Engineer: The starting design is an antibody Fv against an SbtR-like transcriptional regulator C-terminal domain-containing protein from Actinomycetota.

Target: MENLSATVEDLLATQPPARALRTWFLRLADLIRIKHGLGDALNTATARDVIDATYAPVLGAIRRLLDAGEQAGELRPGLDESDVLLLMGCLWRVPAGTAGKAQADRLIDTVIHALRPA

Starting Fv: VH: EVQLVESGGGLVQPGGSLRLSCAASGFTFSDYYIHWVRQAPGKGLEWVASISTSSGSTSYADSVKGRFTISADTSKNTAYLQMNSLRAEDTAVYYCARSEKGGGFGLEPPRGFDYWGQGTLVTVSS VL: DIQMTQSPSSLSASVGDRVTITCRASQSIAILLAWYQQKPGKAPKLLIYSASTLQSGVPSRFSGSRSGTDFTLTISSLQPEDFATYYCQQLYNSESYTFGQGTKVEIK

Modelled complex:
């Protein structure tokens, strides 16, 4: 999960902030779906520690992306990073495979559109 | 019934050592983190140390690093605080507290310290 | 370390008053803030976690809110049993769970 925080700066260096947010969340969703498959086999108290340790860094990464989007005029000001995380929760509930990827793309595009300025 | 019972407090000279215990019952010990929080007489709360009961991962306040060691024995549902090189400013009531580990699927916010023991007094005085 | 600054340090209010206590974090902690109540001679009691989520068994007159790094505990109608000291705590940095210095609430 530290890799997700570090990749925010790489994404912002190569993409506009709203697209960086999109890319970042799709990567997070992929990682969560992989961990969900492993998590059923590794649903131990130790695995829970690792997941718990990622919550604050994930919120920090989202905060960085939202701030960049506001500064660039691509995202509305005043977005709460915990609200955005809850909205994006839909991405790791889609099915695996090609149909699920297509659904995730539609969902993320809908959410990103809703986060743009009026 | 959830219980956290601290013991091991007492009077100790500067430079001395004490070991505090936090005996837990009424809940699944491995589902929780255990914390020590102290309160000097007439003062506010100060976090001291935390441990994951499963991984053994620990963290410490700067004021106690190198002197205090938190540990847990899952077979006894008990956490410990070994306090060495005690100083007068370590005089406080020491509370044991718990916080619930996140569930599983999805990212969940850390929970607060939802249950606290009664505290045990440590007095460091010549 | 993340510093948590509470204000006021103490206040006096009458039964029925709306009471507001604030806590400012020295950096972003997102929603990762808890509020505790402590009565004299007793252990602290968790009131609110995640900035605004009420702990089970806590009366609904207690509420929490966030604006950036400013957090507010509100007691909508102060009751005699609400005489206590209130503490905020950041849970953002699990290697340093710092508390605010406390706010003592006294009934006039």
């Amino acid at each position: 999960m530290e890799n997700l925080s570090a990749t925010v700066e790489d994404l912002l260096a190569t993409q506009p902030p709203a697209r960086a947010l999109r890319t970042w969340f799709l990567r997070l969703a992929d990682l969560i779906r992989i961990k969900h498959g492993l998590g059923d086999a590794l649903n131990t108290a130790t695995a829970r520690d690792v997941i718990d340790a990622t919550y604050a860094p994930v919120l920090g990464a989202i905060r960085r992306l939202l701030d960049a989007g506001e500064q660039a005029g691509e995202l509305r000001p005043g977005l709460d990073e915990s609200d955005v995380l809850l909205l994006m929760g839909c991405l790791w509930r889609v099915p695996a495979g090609t149909a699920g990827k297509a659904q995730a793309d539609r969902l993320i595009d809908t959410v990103i559109h809703a986060l743009r300025p009026a | 019934e959830v219980q956290l019972v601290e013991s091991g407090g007492g009077l100790v000279q500067p430079g001395g050592s004490l070991r505090l215990s936090c005996a837990a019952s009424g809940f699944t010990f491995s589902d929780y983190y255990i914390h020590w929080v102290r309160q000097a007489p007439g003062k506010g709360l100060e976090w001291v140390a935390s441990i994951s009961t499963s991984s053994g991962s620990t963290s410490y306040a700067d004021s106690v690093k190198g002197r205090f060691t938190i540990s847990a024995d899952t077979s006894k549902n008990t956490a410990y605080l070994q306090m060495n090189s005690l100083r007068a400013e370590d005089t406080a009531v020491y509370y044991c507290a718990r916080s619930e580990k996140g569930g599983g699927f999805g990212l969940e916010p850390p929970r607060g310290f939802d249950y606290w023991g009664q505290g045990t007094l440590v007095t460091v005085s010549s | 370390d993340i510093q948590m600054t509470q204000s006021p340090s103490s206040l006096s209010a009458s039964v029925g008053d709306r009471v507001t206590i604030t806590c400012r974090a020295s950096q972003s902690i997102a929603i990762l803030l808890a509020w505790y109540q402590q009565k004299p001679g007793k252990a602290p009691k968790l009131l609110i976690y995640s900035a605004s989520t009420l702990q089970s068994g806590v009366p609904s007159r207690f509420s929490g809110s966030r604006s950036g790094t400013d957090f507010t505990l509100t007691i909508s109608s102060l009751q005699p049993e609400d005489f206590a000291t209130y503490y905020c705590q950041q849970l953002y940095n699990s290697e340093s769970y710092t508390f605010g210095q406390g706010t003592k609430v006294e009934i006039k």

How does it sit?

Analyst: All structures and outcomes here are computed, with no experiment behind them. Numbering is sequential along each chain. HC and LC mark the heavy and light chains, and unmarked residues are the target's.

The heavy chain surrounds a charged helical patch. HC Asp31 forms a salt bridge with Arg48, and HC Lys101 with Asp49, which also hydrogen-bonds to HC Tyr33 and the CDR-H2 serines. CDR-H3 and LC Leu32 rest against Tyr55, while LC Arg66 pairs with Asp80 and Glu81.

Engineer: What does HC K101P do?

Analyst: It is strongly disfavored by the calculation. HC Lys101 has a backbone hydrogen bond to Arg48 as well as its salt bridge, whereas the mutant finds no reliable binding position. Proline lacks an amide hydrogen and restricts the backbone, so it may distort the loop.

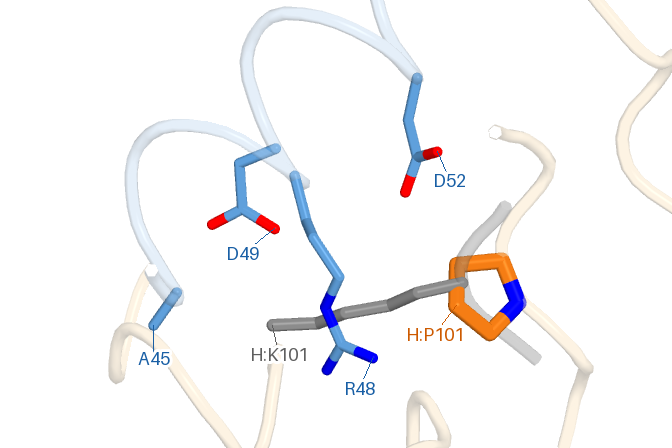
HC K101P near Arg48, Asp49 and Asp52, with the old side chain gray, the new one orange and target residues blue. Only one of the repeated predictions is pictured each time, with dashes for its possible hydrogen bonds; the text counts only contacts that most of the models share.

Engineer: And HC P109W with LC A30R?

Analyst: That mutant ranks far lower. HC Pro109 lies against Tyr55, and LC Ala30 against Leu59 and Glu81. Either bulky replacement could crowd these spots, but the mutant's placement is too uncertain to tell.

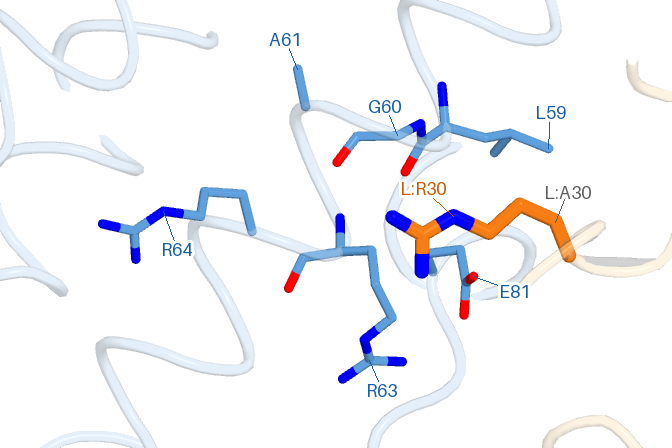
LC A30R overlaid on the earlier design's pose, near Leu59, Arg63 and Glu81.

Engineer: How about HC K101L with HC G103E?

Analyst: The pair is predicted to be highly deleterious, with no dependable docking. Leucine cannot keep the salt bridge to Asp49, and glutamate adds bulk and charge where a flexible glycine grazes Arg48. This mutant cannot separate the two effects.

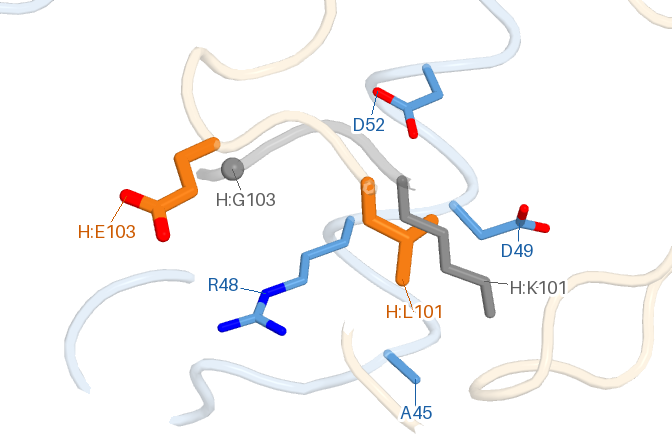
HC K101L and G103E beside Arg48, Asp49 and Asp52.

Engineer: What about LC Y92W?

Analyst: It ranks higher and becomes the current lead. The tyrosine touches Ala56, while tryptophan also covers Leu59 and Gly60. Its broader ring probably suits this nonpolar helix face, although HC Phe105 loses contact with the target's Trp92 and Arg93.

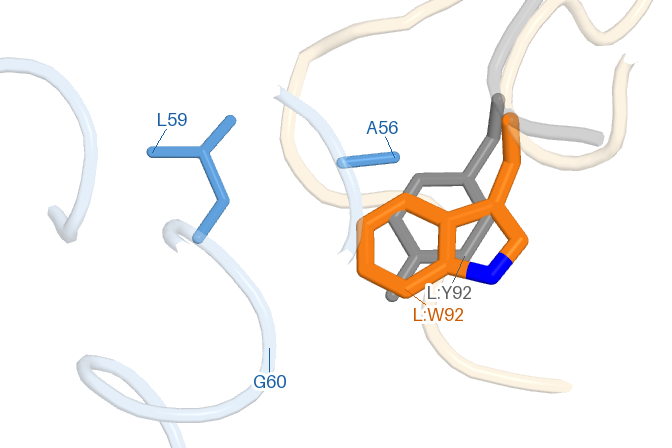
LC Y92W beside Ala56, Leu59 and Gly60.

Engineer: How does HC K101L fare with HC F105T?

Analyst: This pair is favored by the calculation and joins the current lead. HC Leu101 gives up the salt bridge but packs against Arg48 and Asp49, with a backbone hydrogen bond to Arg48. HC Phe105 sits on His36, whereas threonine only brushes Lys35 and Ile51. Neither mutation earns sole credit, but leucine is evidently acceptable here, casting suspicion on the earlier HC G103E.

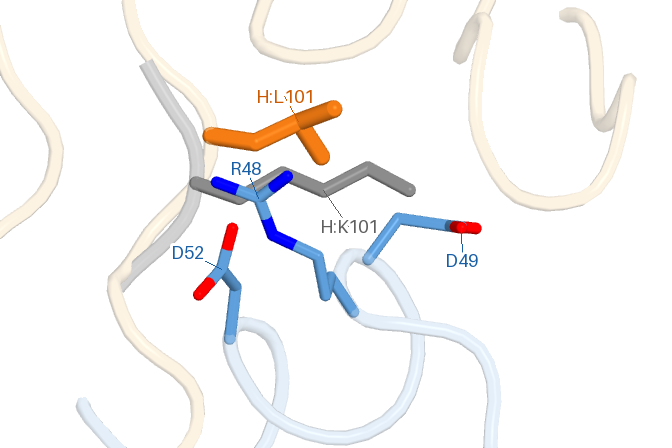
HC K101L beside Arg48, Asp49 and Asp52.

Engineer: What happens with HC S57N and LC W92Q?

Analyst: The mutant ranks lower. HC Asn57 hydrogen-bonds to Asp49, which serine hardly reaches, but LC Gln92 only skims Ala56, where tryptophan packs. Losing that nonpolar cover may outweigh the new bond.

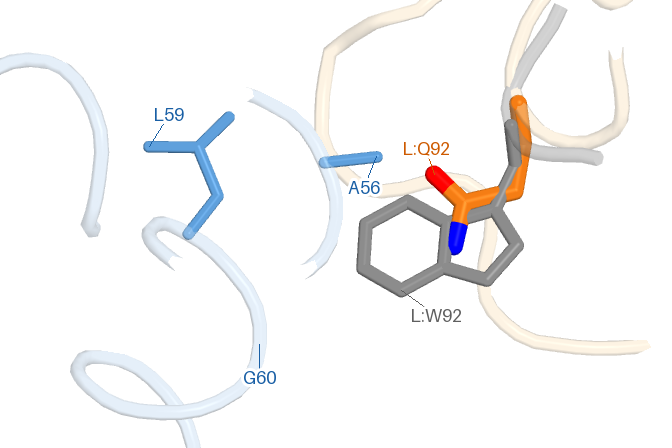
LC W92Q near Ala56, Leu59 and Gly60.

Engineer: And LC L32T?

Analyst: It is predicted to be strongly deleterious. Both side chains touch Tyr55, but in the mutant HC Tyr33 and HC Ser52 stop packing on Asp49, and HC Ser54 loses its bond to the Arg48 backbone. The shorter, more polar threonine may let the whole Fv shift.

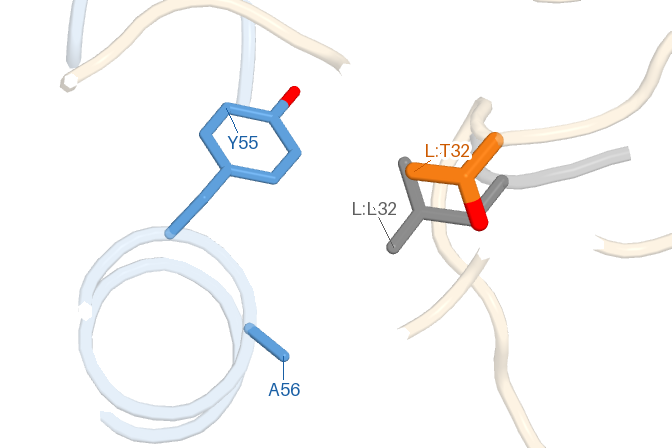
LC L32T next to Tyr55 and Ala56.

Engineer: What about HC D31T with HC S55T?

Analyst: The calculation heavily disfavors them and yields no trustworthy complex. Threonine cannot replace HC Asp31's salt bridge to Arg48, and an extra methyl may disturb HC Ser55's hydrogen bonds to Asp49. Either could be responsible.

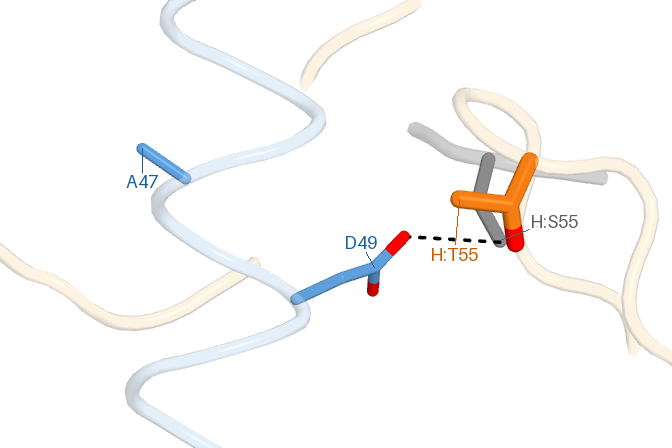
HC S55T near Ala47 and Asp49.

Engineer: How does HC G104F do?

Analyst: It ranks lower. Glycine lightly touches Lys35 and Ile51, while phenylalanine packs against Asn43 and Arg48 and makes a backbone hydrogen bond to Lys35. Those gains don't explain the result; perhaps the loop needs glycine's flexibility.

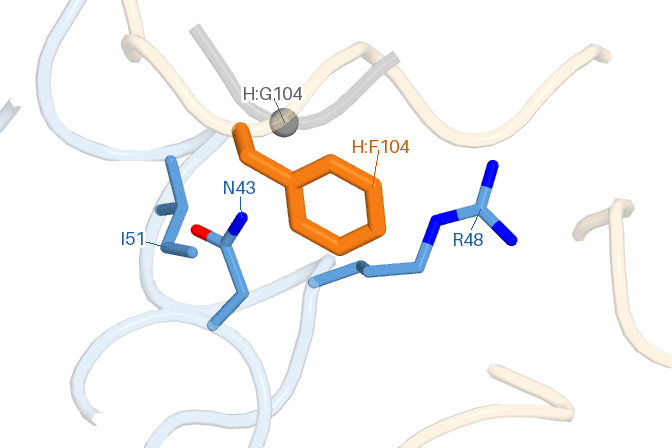
HC G104F among Asn43, Arg48 and Ile51.

Engineer: And HC D31Q with HC S54Y?

Analyst: That mutant ranks much lower, and its position on the target is unresolved. HC Asp31's charge pairing with Arg48 is again removed, while a large ring replaces the serine bonded to the Arg48 backbone. The shared loss of aspartate is suggestive, though not isolated.

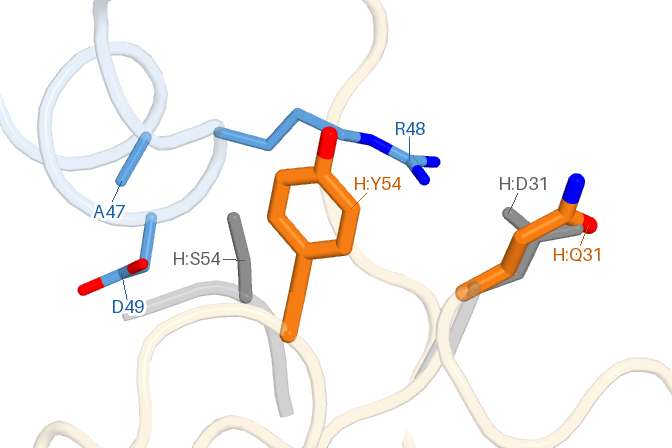
HC S54Y and D31Q superimposed on the earlier design's pose, near Ala47, Arg48 and Asp49.

Engineer: What do HC E100A and LC I31N do?

Analyst: Together they are predicted to be beneficial, and the current lead takes both. LC Asn31 hydrogen-bonds to Ser82, where isoleucine merely packs, and LC Leu32 gains contact with Leu59. An amide plausibly suits that hydroxyl. HC position 100 makes no stable target contact either way, but could contribute indirectly.

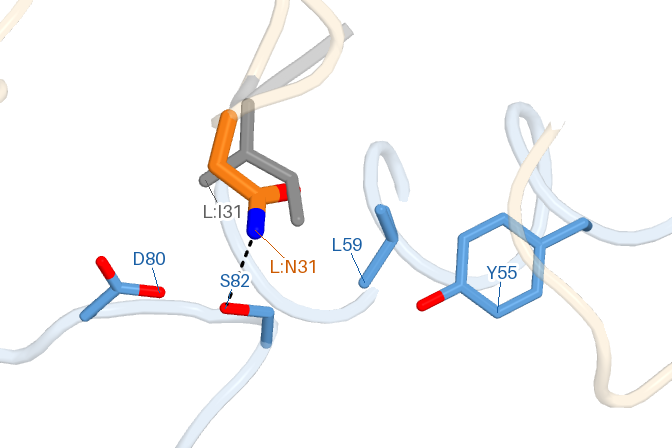
LC I31N with Tyr55, Leu59, Asp80 and Ser82.

Engineer: How about HC S52Y?

Analyst: It is sharply disfavored by the calculation. Tyrosine still touches Asp49 but loses serine's hydrogen bond to it. The bonds from HC Tyr33 to Asp52 and from HC Ser54 to Arg48 also vanish, suggesting the ring is too large for this polar network.

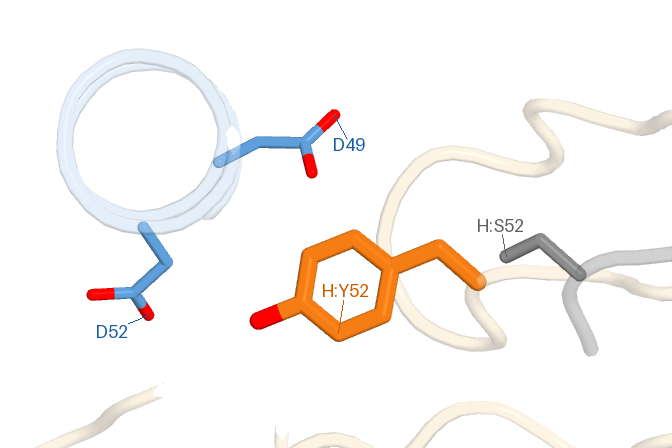
HC S52Y beside Asp49 and Asp52.

Engineer: And HC S54N with LC S28N?

Analyst: They are predicted to be neutral, so the current lead stands. HC Asn54 keeps the bond to the Arg48 backbone and adds packing there. LC Asn28 rests on Arg63 and hydrogen-bonds to Glu81, both barely reached by serine. HC Ser55 loses its backbone bond to Asp49, perhaps cancelling those gains.

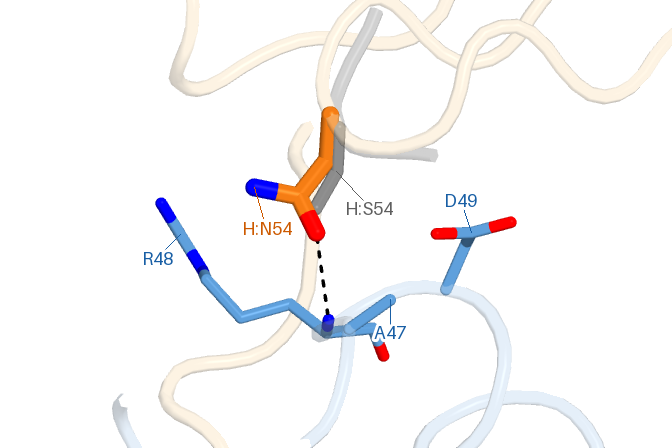
HC S54N near Ala47, Arg48 and Asp49.

Engineer: What about HC S30L with HC L101V?

Analyst: This mutant ranks lower. HC position 30 stays peripheral, grazing Ala45 instead of Arg48. HC Val101 keeps leucine's contact with Arg48 but not with Asp49, and CDR-H2 loses hydrogen bonds to both. Valine may be too short, though it is not tried alone.

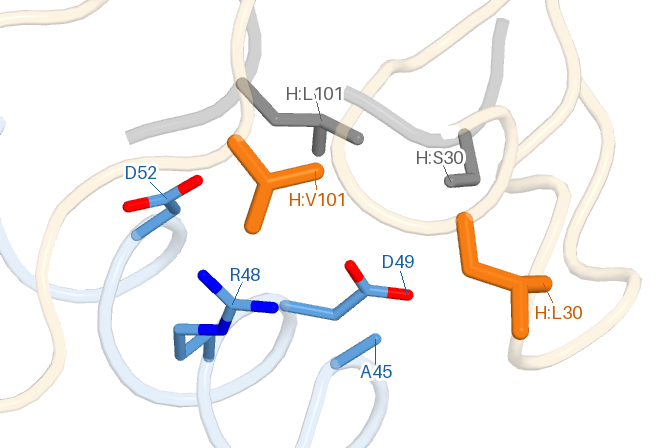
HC L101V and S30L with Ala45, Arg48, Asp49 and Asp52.

Engineer: What does HC T105N do?

Analyst: It ranks about level and is not kept. A backbone hydrogen bond to Lys35 gives way to a hydrogen bond with Asn43, apparently an even trade between small polar residues.

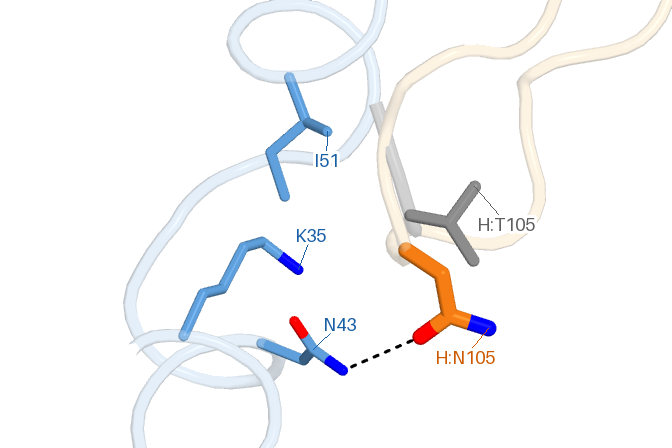
HC T105N near Lys35, Asn43 and Ile51.

Engineer: And HC T105F with HC P109M?

Analyst: The combination is predicted to be markedly deleterious. HC Phe105 returns to His36 at the cost of the Lys35 bond, and HC Met109 lies on Leu59 rather than proline's partner, Tyr55. CDR-H2 also loses contacts with Arg48 and Asp49. Removing the rigid proline may reshape CDR-H3, but phenylalanine could share the blame.

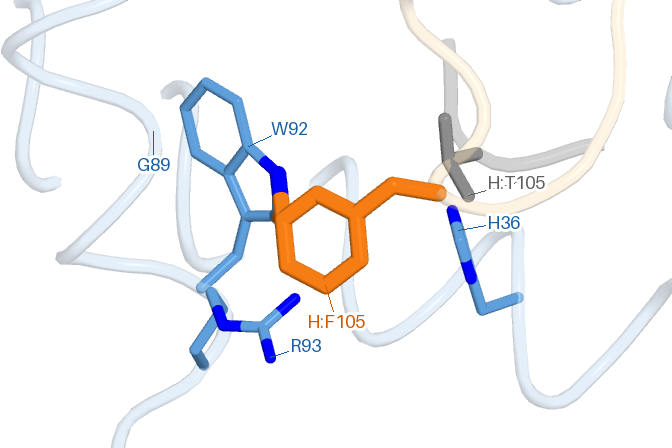
HC T105F near His36, Trp92 and Arg93, with the old binder laid onto the new pose.

Engineer: How does HC S30D fare?

Analyst: It is predicted to be neutral and is not adopted. Like serine, aspartate only just reaches Arg48, probably too distant for its charge to help.

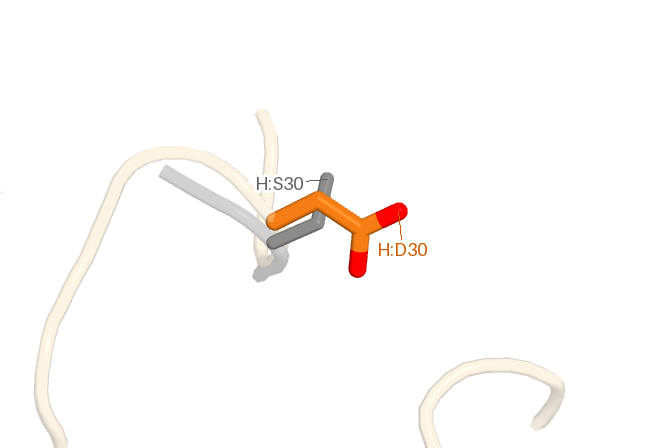
HC S30D, with no target residue close enough to be drawn.

Engineer: Which design comes out best?

Analyst: The one carrying HC E100A, K101L and F105T with LC I31N and Y92W. It ranks far higher than the start, with a confidently predicted interface.

Final Fv: VH: EVQLVESGGGLVQPGGSLRLSCAASGFTFSDYYIHWVRQAPGKGLEWVASISTSSGSTSYADSVKGRFTISADTSKNTAYLQMNSLRAEDTAVYYCARSALGGGTGLEPPRGFDYWGQGTLVTVSS VL: DIQMTQSPSSLSASVGDRVTITCRASQSIANLLAWYQQKPGKAPKLLIYSASTLQSGVPSRFSGSRSGTDFTLTISSLQPEDFATYYCQQLWNSESYTFGQGTKVEIK

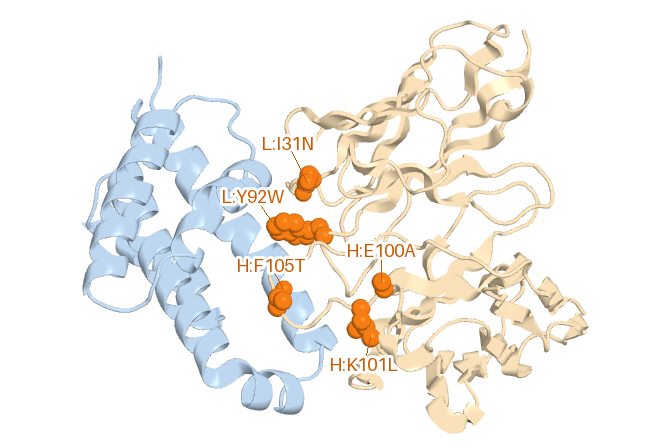
The whole final complex, with the target pale blue, the binder pale orange and side chains that differ from the start as orange spheres.

Engineer: So what does this target want from a binder?

Analyst: The predictions favor a close fit around Arg48, Asp49 and Asp52: an acid at HC 31, tyrosine at HC 33, small hydrogen-bonding side chains at HC 52, 54 and 55, and leucine at HC 101. The Tyr55, Ala56 and Leu59 face suits nonpolar cover from HC Pro109, HC Pro110, LC Leu32 and LC Trp92. At the edges, favored designs have a small polar residue at HC 105, an amide at LC 31 facing Ser82, and LC Arg66 against Asp80 and Glu81.

Avoid proline at HC 101, bulky rings in CDR-H2, replacing the CDR-H3 glycines with large residues, and shrinking LC Leu32 or LC Trp92, bearing in mind that several of these warnings rest on paired mutations. Extra contacts alone do not ensure better predicted binding, especially when the network around Arg48 and Asp49 is disturbed.